The target was a DUF2237 domain-containing protein: MPQVESQLKNVLGEPLQICCTAPMTGFYRNGKCETGAQDRGVHVVCAEVTSEFLAFTKSRGNDLSTPTFSFPGLKPGDRWCLCVSRWQEALEAGVAPPIILAATHEATLKSVSLEVLKEYAI

The starting design was a 65-residue helical minibinder: DFMYYYRNVRYYFRRDRRRFRRYLRRFLYYLKRRGLFTQRNINQILRAADRFTSVDRFMDMLHPD

Backbone model:
Amino acid sequence: MPQVESQLKNVLGEPLQICCTAPMTGFYRNGKCETGAQDRGVHVVCAEVTSEFLAFTKSRGNDLSTPTFSFPGLKPGDRWCLCVSRWQEALEAGVAPPIILAATHEATLKSVSLEVLKEYAI
Amino acid sequence: DFMYYYRNVRYYFRRDRRRFRRYLRRFLYYLKRRGLFTQRNINQILRAADRFTSVDRFMDMLHPD
Repeated sequence: MPQVESQLKNVLGEPLQICCTAPMTGFYRNGKCETGAQDRGVHVVCAEVTSEFLAFTKSRGNDLSTPTFSFPGLKPGDRWCLCVSRWQEALEAGVAPPIILAATHEATLKSVSLEVLKEYAI
Repeated sequence: DFMYYYRNVRYYFRRDRRRFRRYLRRFLYYLKRRGLFTQRNINQILRAADRFTSVDRFMDMLHPD
């Protein structure tokens, strides 16, 4: 039986696509940038991380690159569901990574306009 | 189910440390089956869990921004 996905929409108003399953991303660790009441970080932006972004976000207290016992670490080119505030922070610093609009949850539009998101789309 | 374990870990964090650790272990094994953690990771998280006094900071460790 096909799953009904009409309630999970991306920033284009279409069904939310998989961001990445290797590494397994998303708040629910199911590969999609879904969000819900318990997702305090609002992990909705599917981004392809860069060396510049990883270094920047680490300097801001968000170390996504160093493997730890609680997180496998990301490499440049990996896709990850970023917290919207962290992507905005990088945008303001001029180092926002490119994003995949089809895999970016519509909730991102509460914080960043589609026009801005399109400038970083890949 | 992710949310079943997630909610119980948060609920018992301050209320019942034995149940907290029991649900945390089950949650970590759930995530391990999805390819996220090794057994070594699980053991390290369980040892570190007693050092956290804030459930939000603890859960954030598992979900970086």

The site consisted mostly of target loops, which presented aromatic and hydrophobic side chains (M24, F27, Y28, F69, F71) alongside polar and charged ones (R29, N30, Q38, R40, H43, S70). W80 and C83 contributed from strands. No experimental measurements were used, so all structures and binding effects below are computational predictions.

## Mutant 1: L36V

Following L36V, the complex showed greatly improved predicted binding over the start. The starting design could not be placed reliably on the target, whereas the mutant could, with V36, in a binder loop, resting against target M24 and R29. The shorter, β-branched valine may have fitted this spot better than leucine. This mutant became the current lead.

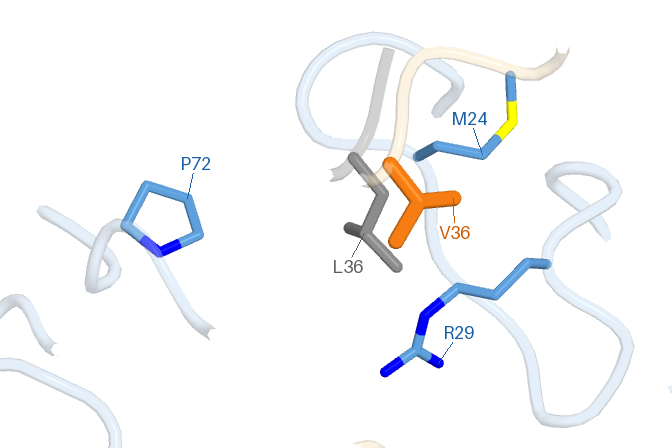
L36V with target M24, R29 and P72, showing the old side chain in gray, the new one in orange and target residues in blue. The close-ups each come from a single predicted structure, whose polar contacts are dashed; the text counts only contacts that most of the models share.

## Mutant 2: H63L

Carrying H63L, the binder was predicted to bind better than the current lead. In the binder's C-terminal loop, histidine had touched target F27, R29 and H43, hydrogen bonding to R29 and the F27 backbone. Leucine kept only contact with R29, and binder Y6, L31 and M61 lost contacts too.

However, the binder's P64 backbone gained a hydrogen bond to target R29, and binder D65 gained one to target H43. Leucine plausibly let the whole tail settle more favorably. H63L was carried forward.

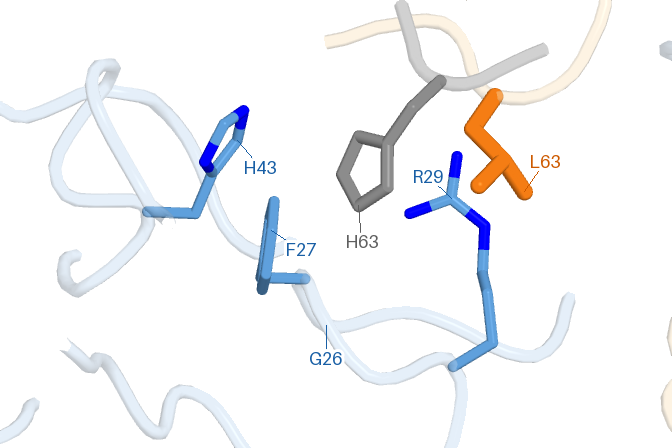
H63L with target G26, F27, R29 and H43.

## Mutant 3: N41Q

In the computational screen, N41Q was predicted to strengthen binding. On binder helix 3, asparagine had hydrogen bonded to the backbone of target F69, while the longer glutamine only grazed the loop from F69 to P72. These contacts did not explain the gain. N41Q joined the current lead.

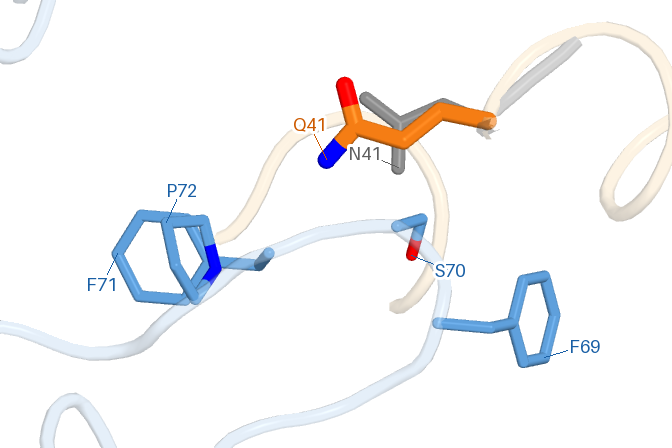
N41Q beside target F69, S70, F71 and P72.

## Mutant 4: F2N

If tested, F2N was expected to come out far behind the current lead. F2, on binder helix 1, had lain against target F27 and Y28. Asparagine still touched Y28 and hydrogen bonded to its backbone, but lost F27. Among other shifts, binder A48 left target F69. A small amide apparently could not replace a ring against this aromatic patch, and F2 stayed.

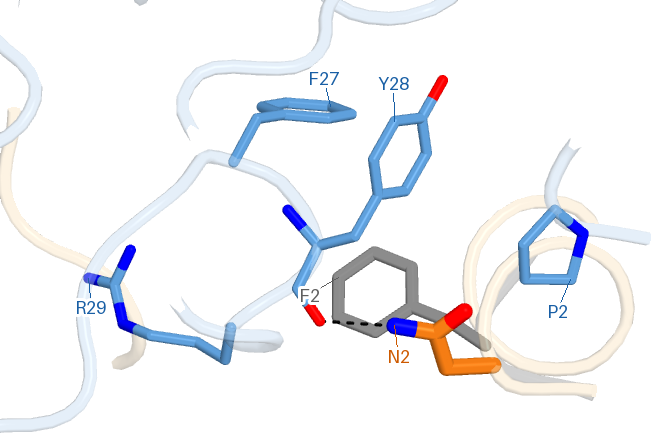
F2N with target P2, F27, Y28 and R29.

## Mutant 5: M61Q

According to the structural model, M61Q decreased binding. On binder helix 4, glutamine preserved methionine's contact with target F69 and its backbone hydrogen bond to S70, and added hydrogen bonds to target T68 and S70. Those bonds may not have repaid the cost of taking an amide out of water beside an aromatic ring. M61 was retained.

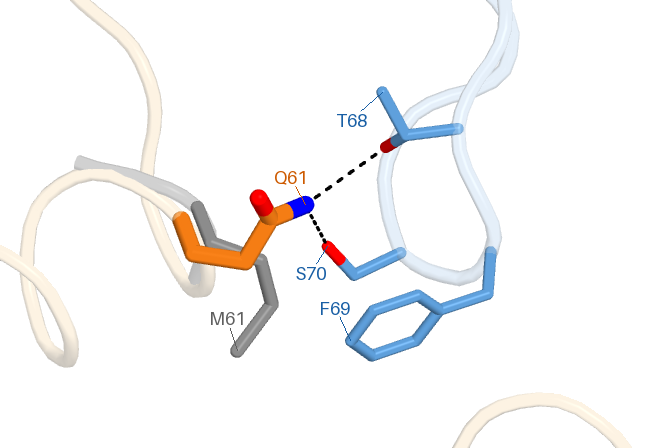
M61Q with target T68, F69 and S70.

## Mutant 6: F37K

The F37K mutant was expected to bind about as tightly as the current lead. In the binder loop, phenylalanine's contact with target S70 gave way to a hydrogen bond from lysine to the S70 backbone, while binder Q41 and M61 also settled against S70. The exchange seemed roughly even and was not adopted.

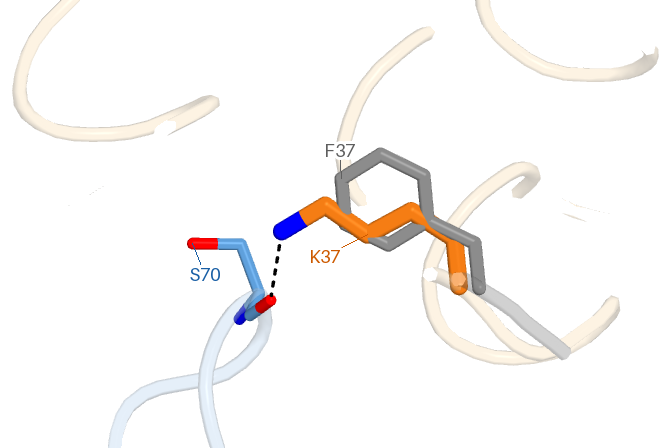
F37K beside target S70.

## Mutant 7: Q44S

Following Q44S, predicted binding was essentially unchanged. Both glutamine and serine touched target F69 from binder helix 3, suggesting that glutamine's length and amide added little. The current lead kept Q44.

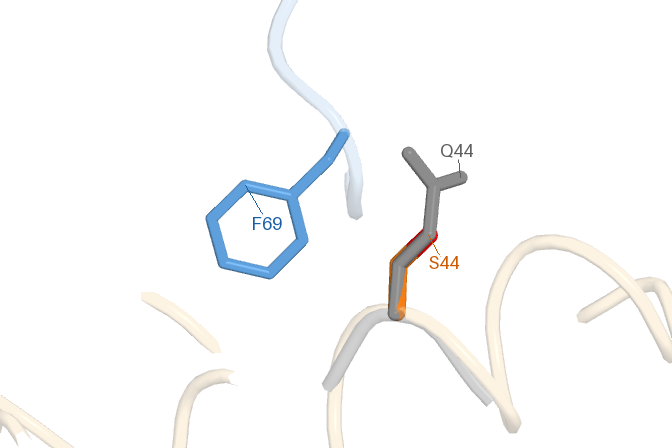
Q44S beside target F69.

## Mutant 8: V36G

With V36G, the binder was predicted to bind far worse than the current lead. Glycine removed the side chain that had met target M24 and R29, and the binder no longer had a reliable placement. Lost hydrophobic packing and a floppier loop could both have contributed. V36 stayed.

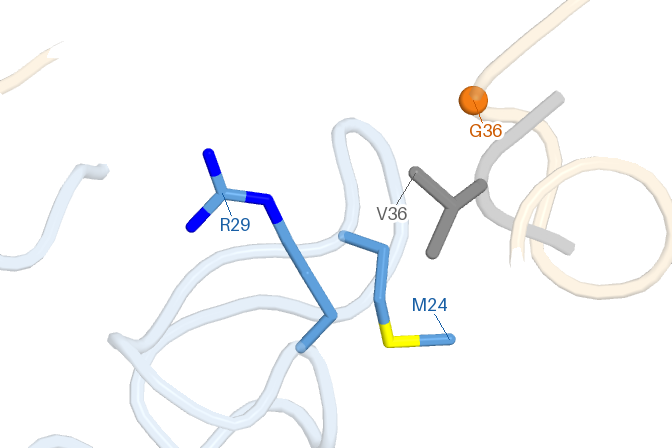
V36G with target M24 and R29.

## Mutant 9: D65K

The screen predicted that D65K would weaken binding sharply. The binder's terminal aspartate had touched target H43 and C83, hydrogen bonding to H43 and, through its backbone, to target W80. Lysine merely touched H43. Losing that network was a likely cause, and positive charge may also have suited this arginine-bearing site poorly. The mutation was dropped.

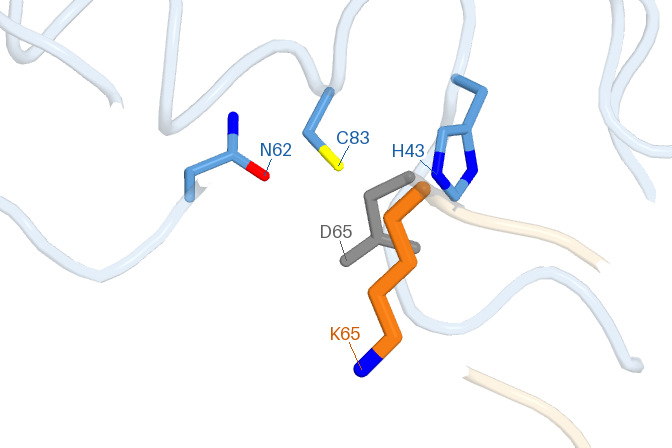
D65K with target H43, N62 and C83.

## Mutant 10: L63M

In a test, L63M would be expected to fall far behind the current lead. Both side chains lay against target R29, so the contacts did not account for the loss. Leucine's branched shape might have held the binder's tail better than flexible methionine. L63 remained.

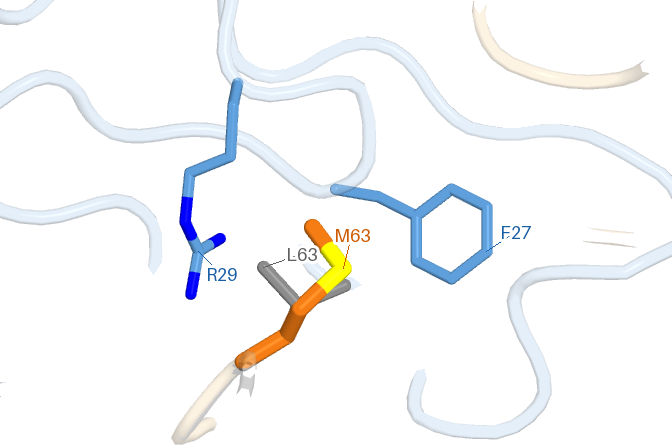
L63M with target F27 and R29.

## Mutant 11: Q44L

In the model, Q44L left binding about the same. Leucine touched target F69 as glutamine had, and binder R10 no longer sat near the like-charged target R40, without evident benefit. Together with Q44S, this suggested a tolerant position. The current lead was unchanged.

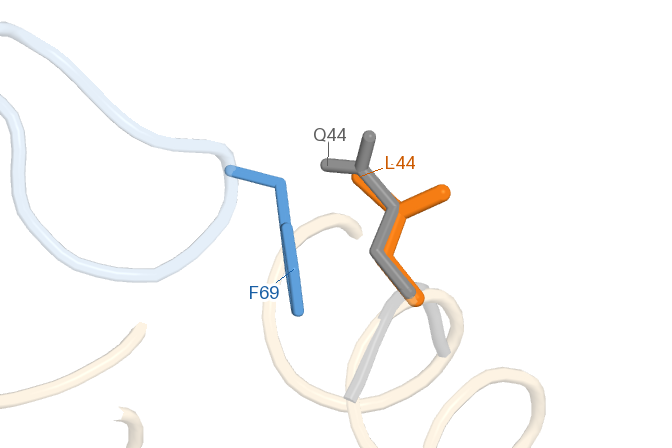
Q44L beside target F69.

## Mutant 12: D65I

The D65I mutant was expected to bind much more weakly than the current lead. Isoleucine touched target F27 and H43, but gave up the C83 contact and the hydrogen bonds to H43 and W80. Separation of binder R10 from target R40 did not rescue it. Since a neutral replacement also fared badly, aspartate's own interactions probably mattered, and D65 was kept.

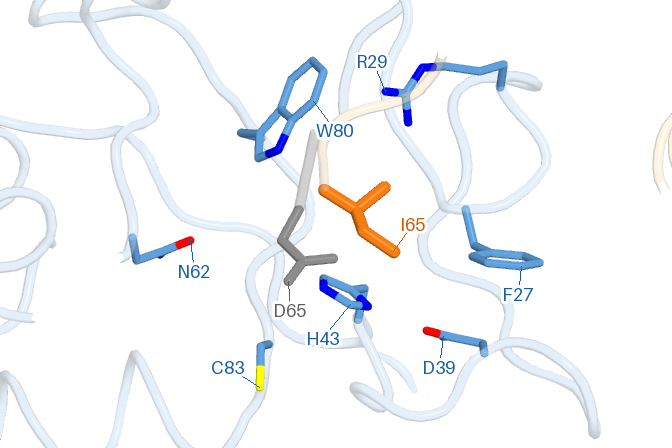
D65I with target residues including F27, H43, W80 and C83.

## Mutant 13: F2Y

Following F2Y, the modelled complex showed severely impaired binding. Tyrosine stayed against target Y28 but traded packing with target F27 for a hydrogen bond to its backbone. Binder R10 again parted from target R40. As with F2N, a new polar bond seemed a poor substitute for nonpolar contact with F27. F2 was retained.

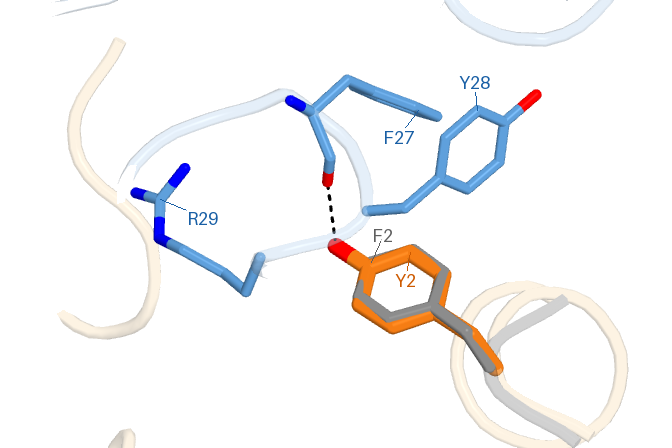
F2Y with target F27, Y28 and R29.

## Mutant 14: F37S

Carrying F37S, the binder was computed to bind far worse than the current lead. Phenylalanine had leaned on target S70, whereas serine yielded no dependable bound arrangement. Given that lysine was tolerated, this position probably needed length or bulk more than aromaticity. F37 stayed.

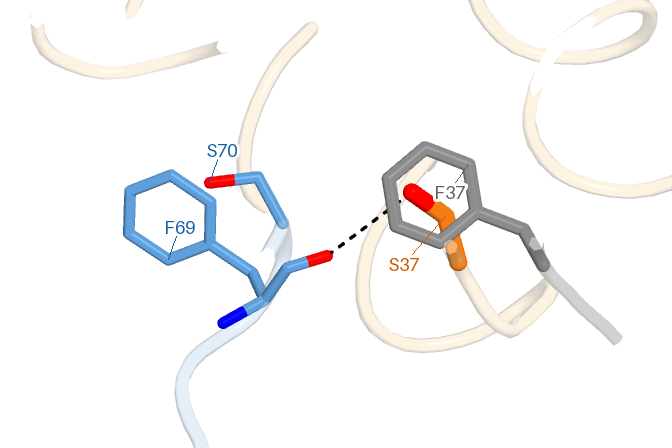
F37S with target F69 and S70.

## Mutant 15: Q41Y

In the screen, Q41Y was predicted to weaken binding greatly. Glutamine had only skimmed the target's F69 to P72 loop, yet with tyrosine the binder's placement became uncertain. The rigid ring may have crowded that loop, though no reliable structure could confirm it. Q41 remained.

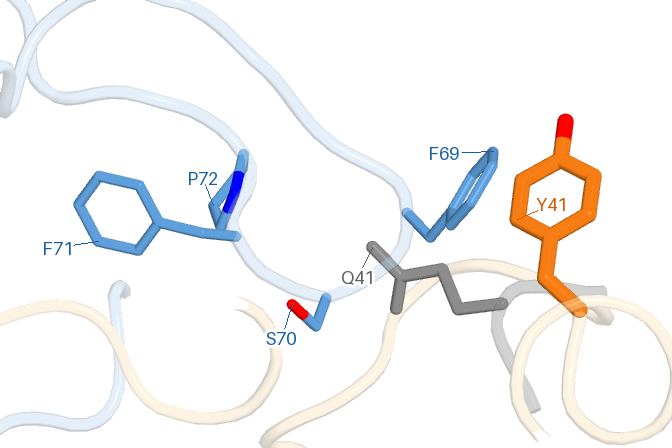
Q41Y beside target F69, S70, F71 and P72.

## Mutant 16: M3D

If tested, M3D was expected to finish roughly level with the current lead. On binder helix 1, methionine had rested against target Y28 and Q38, while aspartate only brushed these and target M1. Binder R34 also lost target N30. New contacts from binder R7, L31 and Q41 to target Q38, R29 and F69, respectively, may have compensated. M3D was not carried forward.

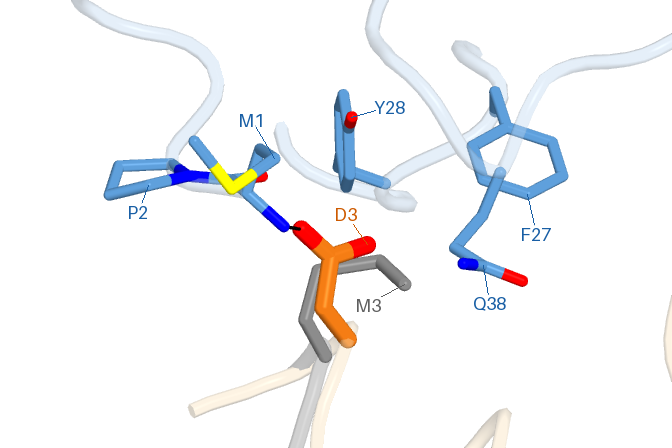
M3D with target residues including M1, Y28 and Q38.

## The final design and the target's preferences

The best design combined L36V, H63L and N41Q, giving a confidently modelled interface and far better predicted binding than the start: DFMYYYRNVRYYFRRDRRRFRRYLRRFLYYLKRRGVFTQRQINQILRAADRFTSVDRFMDMLLPD

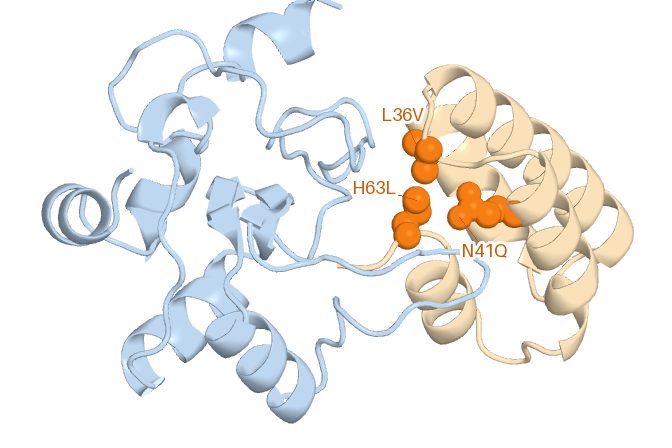
The final complex, with the target in pale blue, the binder in pale orange and side chains that differ from the start as orange spheres.

The predictions favored nonpolar side chains of particular shapes: binder F2 against target F27 and Y28, V36 against target M24 and R29, L63 against target R29, and M61 against target F69. They also favored aspartate at binder position 65, hydrogen bonded to target H43 and, through its backbone, W80. Binder position 41 did best with glutamine, and position 37 accepted either phenylalanine or lysine. Positions 3 and 44 tolerated the replacements tried.

The changes to avoid, by these predictions, were adding polar groups at binder positions 2 or 61, shrinking 36 to glycine or 37 to serine, placing tyrosine at 41, and replacing D65 with lysine or isoleucine. Even leucine at 36 and methionine at 63 fared poorly, and an extra hydrogen bond was no assurance of better predicted binding.